# Antibody mutations against a DUF86 domain-containing protein

The target is a bacterial DUF86 domain-containing protein: MSSKDQLVLKKIQQHIESILRYCQGVRNFQQFQSDSMLVEATVFNLMQIGELAKVSLSDEAKAQLTAIPWPQLYGMRNRIVHGYAGVNMNIVWDTIQMDLPKLLEELQSIQSEN

The starting antibody Fv, numbered sequentially along each chain, is: VH: EVQLVESGGGLVQPGGSLRLSCAASEFTFSSYAMSWVRQAPGKGLEWVSVITARGIINYADSVKGRFTISRDNSKNTLYLQMNSLRAEDTGVYYCARVSFRSFDYWGQGTLVTVSS VL: DIQMTQSPSSLSASVGDRVTITCQASQDIYDNLNWYQQKPGKAPKLLIFDATSLQTGVPSRFSASGSGTDFTFTISSLQPEDIATYYCHQLSASGATFGQGTRLEIK

The two are predicted to dock like this:
């Protein structure tokens, strides 16, 4: 895995860490969606994760990292962009609560092995 | 591979209580949202409850106020405390792991029978 | 609440047949739709996630399509081991909803 790919993976990890930090103490969807600054910051970080995964990370790196569901990460960006006006913010909230912690664990595991 | 093993099912009278456990292994349990899904005899799947890695909890309306989901990350165990049980709560209870809005691994289930 | 309606409720087909099951959501759920197989006496197994993506290890005769409110699950050439009940499913912040299931039998 190239040093450029390792840098991209670190940036993805940093975006996830930011989202989880911003949402610390947010207890439910109603609280999340009512905080427009939090929502906007979260959406920005999710879009950056999707863009880095799709455009900046090499296909070779993705082929080696089979524990990470790359198609779901690409779809996240498209769902956010496509549906800002009509998107169900529940998808954003669900991603934070159900998916980001495990993705962070997978990325941290890769960094400690390399 | 991921393993989920449910236990604690049994026969109980209406109004009684049971506590279900799901022992998890072969993955970092603390990083995953976990869910209970049930199935009445001869019927379809019905979602019961979810607890996220961050401790956010949601319930199906049919069990709110009667069931409590919890987790002990130090024991890699998911729990479901079921109180005020009703006949319609009868079924097989599955433990499931959440991955990107899907249930990617399931236990084999434990049978709960609520009968007079 | 999001309701998931499957069609048909049951279906009988011969080995080698193409089988199609549909699922309709009561509101736009984008690609947030999964398909599960449950063989008699067994736990459900994830086959398809994000409307169209095959889970690792799932045979290529299984496929799915759709987005929004209308979704289709297809077995291109039915095999004897495909006897099962099939469920569509979505998960949201307020909970999860399964379709009522489609019981598939071999003639």
């Amino acid at each position: 895995m190239s040093s450029k790919d390792q840098l991209v993976l670190k940036k993805i990890q940093q975006h996830i860490e930011s989202i989880l930090r911003y949402c610390q103490g947010v207890r439910n969807f109603q609280q999340f969606q009512s905080d427009s600054m939090l929502v906007e910051a979260t959406v920005f970080n999710l879009m950056q994760i999707g863009e880095l995964a799709k455009v900046s990370l090499s296909d070779e790196a993705k082929a080696q990292l089979t524990a990470i569901p790359w198609p779901q990460l690409y779809g996240m960006r498209n769902r956010i962009v496509h549906g800002y006006a009509g998107v169900n913010m529940n998808i954003v909230w669900d991603t934070i609560q159900m998916d980001l912690p495990k993705l962070l664990e997978e990325l941290q595991s890769i960094q400690s092995e390399n | 591979e991921v393993q989920l093993v449910e236990s604690g099912g049994g026969l109980v009278q209406p109004g009684g209580s049971l506590r279900l456990s799901c022992a998890a292994s072969e993955f970092t349990f603390s990083s995953y949202a976990m869910s209970w899904v049930r199935q009445a005899p001869g019927k379809g799947l019905e979602w019961v409850s979810v607890i996220t890695a961050r401790g956010i909890i949601n319930y199906a309306d049919s069990v709110k106020g009667r069931f409590t989901i919890s987790r002990d990350n130090s024991k890699n165990t998911l729990y479901l405390q079921m109180n005020s049980l009703r006949a319609e709560d009868t079924g097989v209870y599955y433990c499931a792991r959440v991955s990107f809005r899907s249930f990617d691994y399931w236990g084999q289930g434990t049978l709960v029978t609520v009968s007079s | 609440d999001i309701q998931m309606t499957q069609s048909p409720s049951s279906l009988s087909a011969s080995v080698g047949d193409r089988v199609t099951i549909t699922c309709q959501a009561s509101q736009d759920i984008y690609d947030n739709l999964n398909w599960y197989q449950q063989k008699p006496g067994k736990a459900p197994k994830l086959l398809i996630f994000d409307a169209t993506s095959l889970q690792t290890g799932v045979p290529s005769r299984f496929s799915a399509s759709g987005s929004g409110t209308d979704f289709t699950f297809t077995i291109s050439s039915l095999q004897p081991e495909d006897i099962a009940t099939y469920y569509c499913h979505q998960l949201s912040a307020s909970g999860a909803t399964f379709g009522q299931g489609t019981r598939l039998e071999i003639k």

All structures and outcomes here come from computer predictions of the complex, with nothing measured.

## The heavy-chain loops and CDR-L3

What happens when VH F100M and VL L91F are made together? VH F100 lies against target P69, Q72, L73, D99 and K102, with a backbone hydrogen bond to D99, while VL L91 grazes target D94 and M98. The variant ranks lower than the starting design, and the model cannot place it reliably. Methionine may fill the site less well than a ring, but either mutation could be responsible.

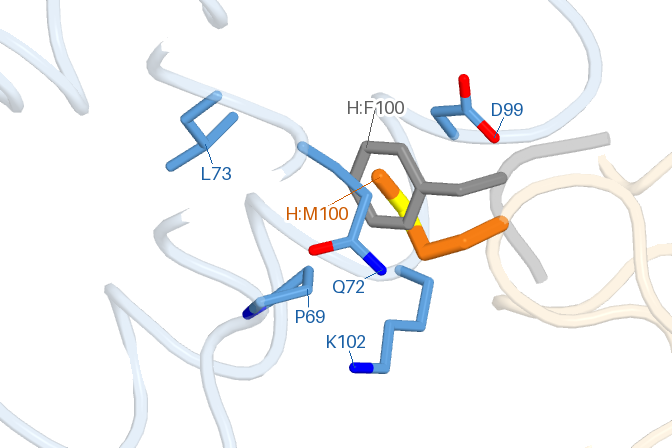
VH F100M beside target P69, Q72, L73, D99 and K102, with the old side chain gray, the new one orange and the target's residues blue. Only one of the repeated predictions is pictured each time, with dashes for its possible hydrogen bonds; the text follows the consensus of the predictions, so the two can differ.

How do VH T52S and VL S92G fare? VH T52 rests on target Q97, and VL S92 only brushes target D94. Computed binding goes down, with no dependable pose. Losing a methyl group or loosening CDR-L3 with glycine could each explain it.

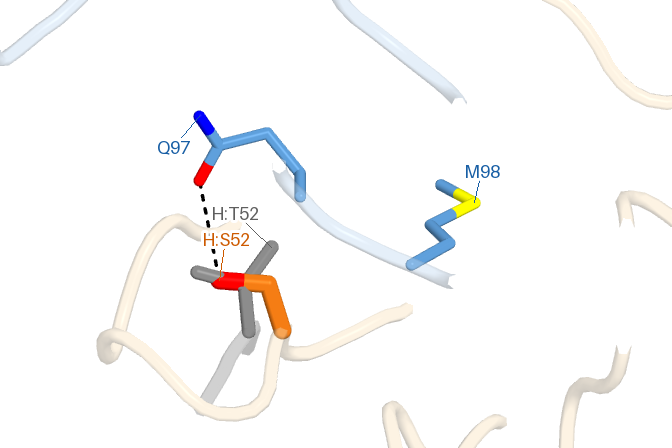
VH T52S with target Q97 and M98.

What does VH R101I do? The arginine sits close to target R79, which shares its positive charge. The mutation is predicted to destabilize the complex greatly, and no clear binding arrangement emerges. Target D94 and D99 are also nearby, so arginine may suit these acids well enough to outweigh the repulsion.

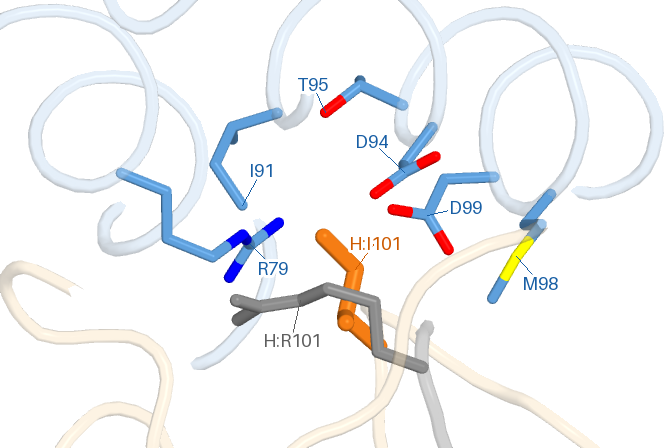
VH R101I among target R79, I91, D94, T95, M98 and D99.

What about VH I56S in CDR-H2? The isoleucine leans on target Q97. This variant ranks far lower, and its position on the target is uncertain. Small, polar serine probably cannot supply the same nonpolar packing.

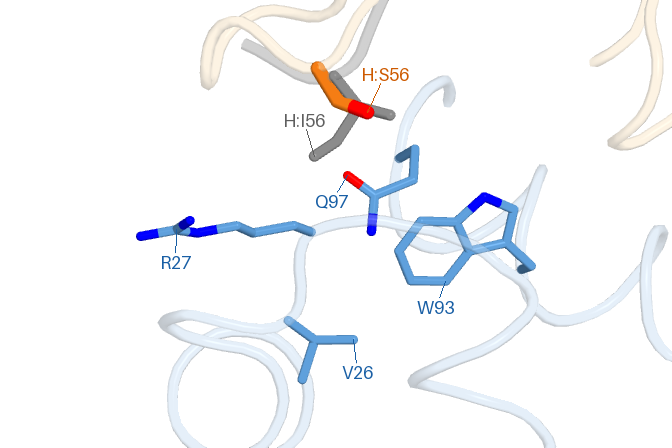
VH I56S laid onto the earlier design's pose, with target V26, R27, W93 and Q97.

How does CDR-H1 respond to VH S31F? The serine contacts target K102, and their backbones share a hydrogen bond. By the model, the variant is less likely to bind, and it has no settled pose. A bulky ring may crowd this close approach.

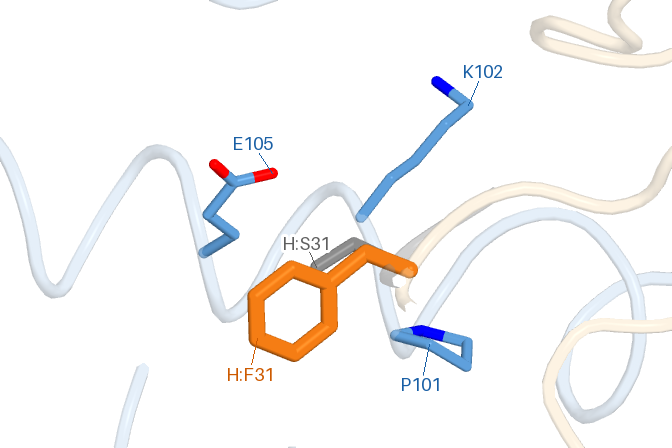
VH S31F near target P101, K102 and E105.

What follows from VH T28N? The threonine rests against target E105. Computed binding stays about level. Asparagine keeps that contact, suggesting that either small polar side chain will serve.

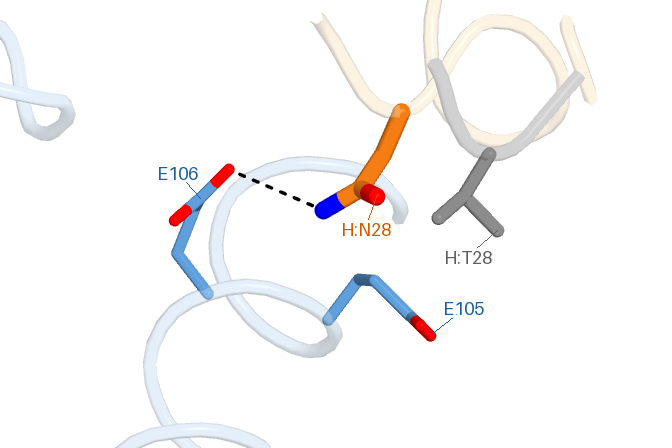
VH T28N with target E105 and E106.

What is the effect of VL S92D alone? The serine makes only slight contact with target D94. The modelled interface deteriorates, leaving no trustworthy pose. Serine may fit this spot particularly well, and an acid beside D94 could add repulsion.

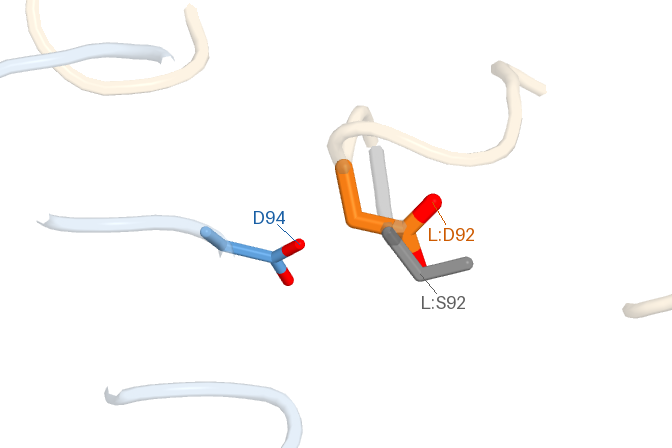
VL S92D beside target D94.

How does VH S99E compare with the running best, still the starting design? The serine skims target Q72, D99 and K102. The two rank about equally. Glutamate now meets target K102 and VH T28 hydrogen-bonds to target E105, but VH F100 loses its backbone bond to target D99, so the effects may cancel.

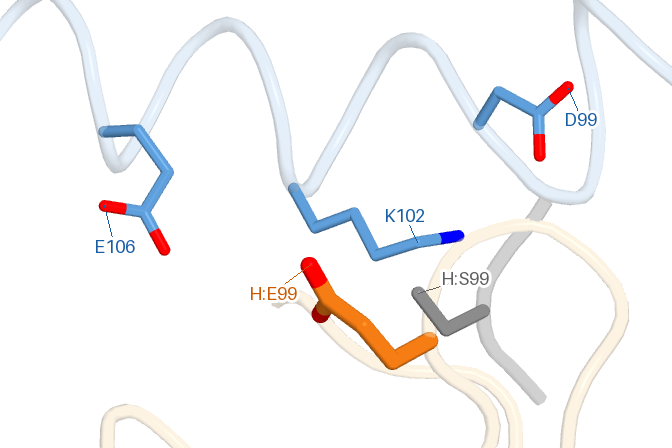
VH S99E with target D99, K102 and E106.

## The light-chain loops

What comes of pairing VL Y30S with VL S92K? VL Y30 covers target H82, N88 and I91, while VL S92 lightly meets target D94. Computed binding falls, and the pose becomes unreliable. Losing the ring's broad contact is a plausible cause, although all three replacements of VL S92 have now appeared in lower-ranked variants.

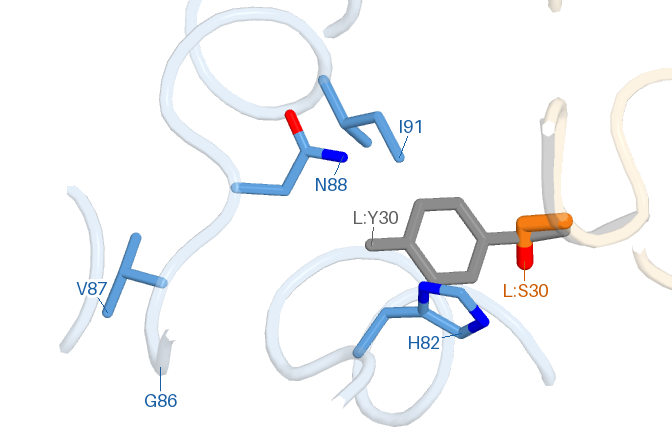
VL Y30S near target H82, G86, V87, N88 and I91.

What does VL L91I change? The leucine just reaches target D94 and M98. The ranking hardly moves. Isoleucine sits more fully against M98, but exchanging such similar hydrophobic side chains seems to matter little.

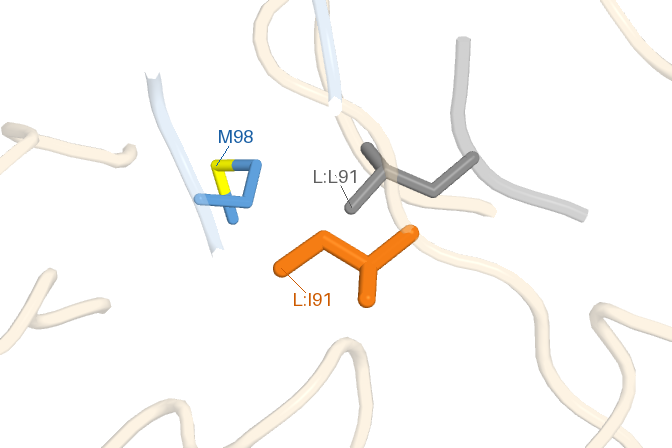
VL L91I beside target M98.

What happens with VL N32Y? The asparagine has no consistent contact with the target. The modelled interface improves, and this variant becomes the running best. Tyrosine reaches target R79 and I91, probably helping because an aromatic ring suits both arginine's flat charged group and a hydrophobic neighbor.

Other contacts shift too. VH R101 meets target D94 and is no longer close to R79, while VL D31 stops packing against R79. VH S31 trades its packing on target K102 for E105, to which VH T28 now hydrogen-bonds.

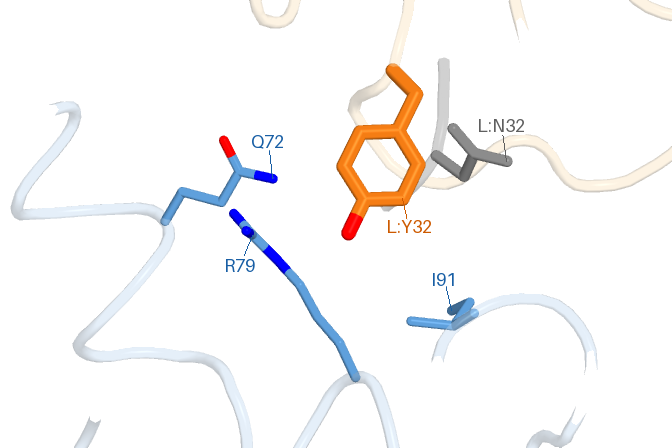
VL N32Y with target Q72, R79 and I91.

## CDR-H1 and CDR-H2

How do VH S31R and VH A53Y fare on this background? VH S31 rests on target E105, and VH A53 on target P101. The pair ranks lower than the running best.

The arginine only grazes target P101, L104, E105 and Q108, while the new tyrosine contacts Q97 and P101. VH Y32 gains packing and a hydrogen bond with target E105, and VH R54 bonds to the backbone of target V26, but VH T28 loses its packing on E105. Extra bulk may displace the loops, consistent with VH S31F, though neither mutation is isolated here.

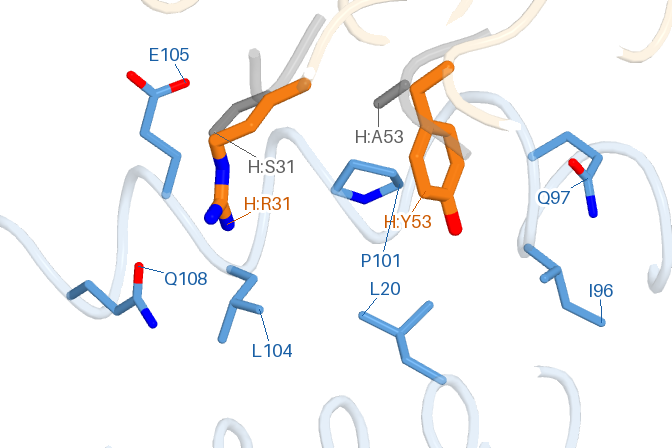
VH S31R and VH A53Y with target L20, I96, Q97, P101, L104, E105 and Q108.

What does VH Y32S do? This tyrosine lies against target K102. The mutation is predicted to stabilize the complex and joins VL N32Y in the running best. Serine scarcely reaches K102, and VH R97 now sits near that like-charged lysine, so the contacts do not explain the gain. Removing the ring might let neighboring loops settle better.

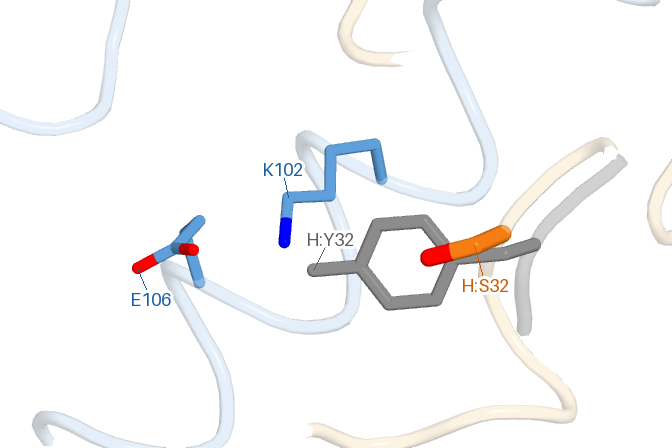
VH Y32S near target K102 and E106.

## Around CDR-L3 and its neighboring loops

How does VL L91I behave in the current running best? Here the leucine already packs against target M98. Computed binding is essentially unchanged. Isoleucine preserves the contact, again suggesting that either shape fits.

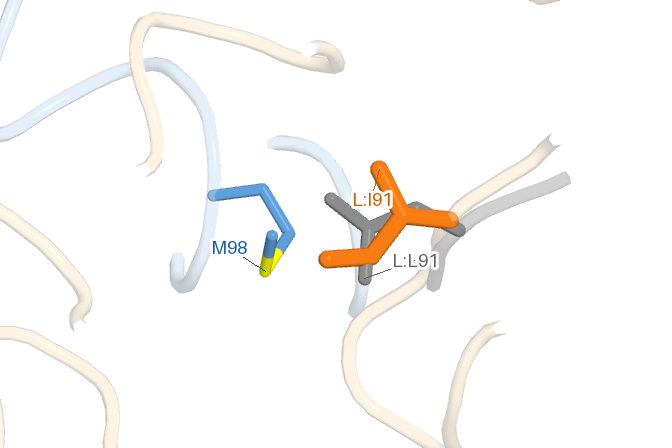
VL L91I with target M98.

What is the effect of VL I29V? The isoleucine makes no lasting target contact. The variant ranks about the same and is not kept. Valine also stays clear of the target, and although VL A93 loses contact with target Q97, that loss appears to cost little.

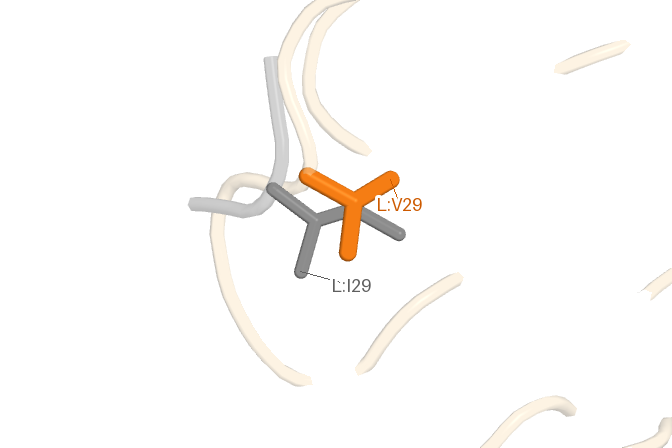
VL I29V, with no target residue close enough to be drawn.

What if VH F103Y accompanies VL L91I? VH F103 has no regular target contact, and VL L91 rests on target M98. The variant is more likely to bind, by the model, and both mutations enter the running best.

The tyrosine remains off the target, the isoleucine keeps M98, and VH T52 picks up contact with target Q97. Since VL L91I alone made little difference on this background, the gain probably needs VH F103Y, either by itself or in combination. The contacts leave the mechanism unclear.

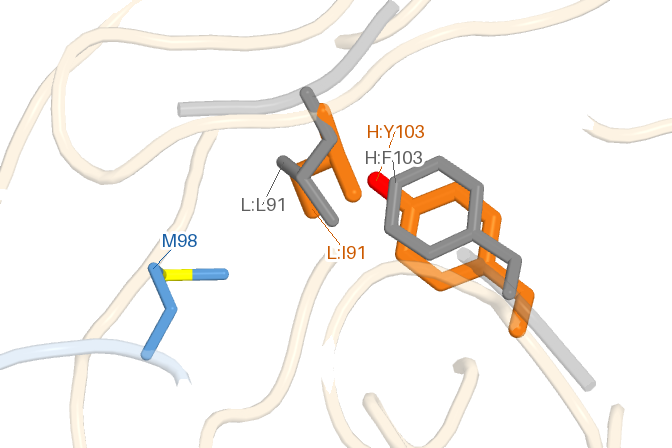
VL L91I and VH F103Y, with target M98.

## CDR-H2 and the third loops

How do VH R54T and VL S94D compare with that design? VH R54 hydrogen-bonds to the backbone of target L20 and C23 and lies against L20, Q97 and P101, while VL S94 brushes target D94. The modelled interface is about as good as before, and neither mutation is kept. Threonine makes a hydrogen bond to target Q97, and the aspartate has no persistent contact. Arginine's long reach may therefore be dispensable.

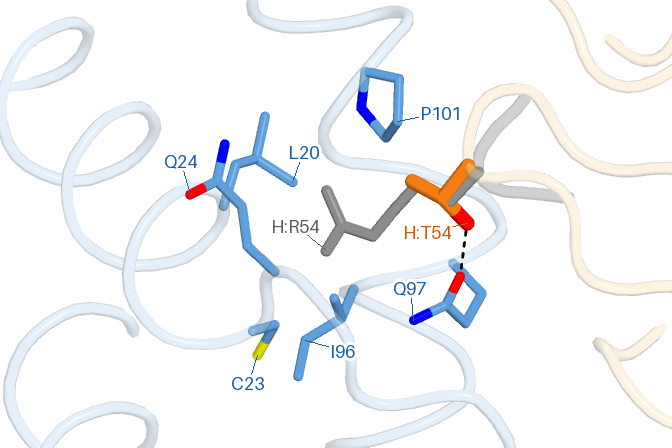
VH R54T with target L20, C23, Q24, I96, Q97 and P101.

What happens when VH R54G is paired with VH F100Y? VH R54 has the contacts just described, and VH F100 now sits against target P69, D99, K102 and L103. Computed binding goes up, and both mutations are carried forward.

Glycine only skims target Q97, while tyrosine retains the ring's contacts and extends to target E106. Its hydroxyl may suit that polar rim, or glycine may relax CDR-H2. The trial cannot separate the two.

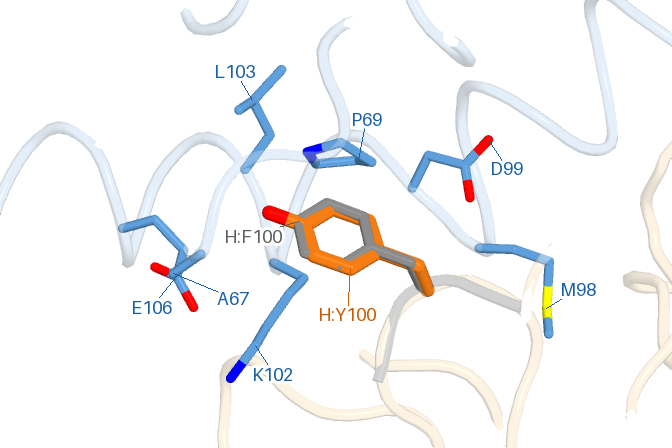
VH F100Y among target A67, P69, M98, D99, K102, L103 and E106.

## The whole interface

The overall best design carries VH Y32S, R54G, F100Y and F103Y with VL N32Y and L91I. It ranks far higher than the start, and its interface is predicted with confidence.

Its sequence is: VH: EVQLVESGGGLVQPGGSLRLSCAASEFTFSSSAMSWVRQAPGKGLEWVSVITAGGIINYADSVKGRFTISRDNSKNTLYLQMNSLRAEDTGVYYCARVSYRSYDYWGQGTLVTVSS VL: DIQMTQSPSSLSASVGDRVTITCQASQDIYDYLNWYQQKPGKAPKLLIFDATSLQTGVPSRFSASGSGTDFTFTISSLQPEDIATYYCHQISASGATFGQGTRLEIK

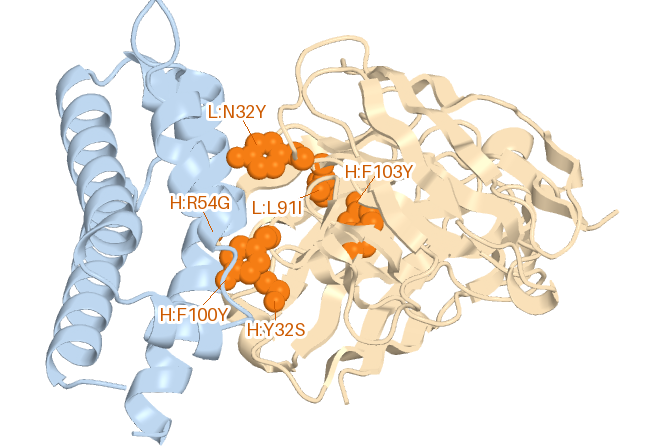
The final complex, with the target pale blue, the binder pale orange and side chains that differ from the start shown as orange spheres.

The predictions favor aromatic rings on two patches. VH Y100 covers target P69, D99, K102, L103 and E106. VL Y30 and Y32 flank target R79, with Y32 hydrogen-bonding to it and Y30 also reaching target N88 and I91.

Between these patches, they favor arginine at VH 101, which ends up contacting target D94 and M98 and forming a salt bridge with D99. The light chain contributes acids: VL D31 pairs with target R79, and VL D50 hydrogen-bonds to target Q72. Nonpolar packing comes from VH I56 against target R27, W93 and Q97, and from leucine or isoleucine at VL 91 against target M98.

Near target K102 and E105, the predictions favor small polar residues at VH 28, 31 and 32, and VH 54 need not be large. They disfavor serine at VH 56 and isoleucine at VH 101 most strongly, followed by bulk at VH 31 and aspartate at VL 92. Removing the rings at VH 100 or VL 30 also looks unfavorable, though each was tried only alongside another mutation.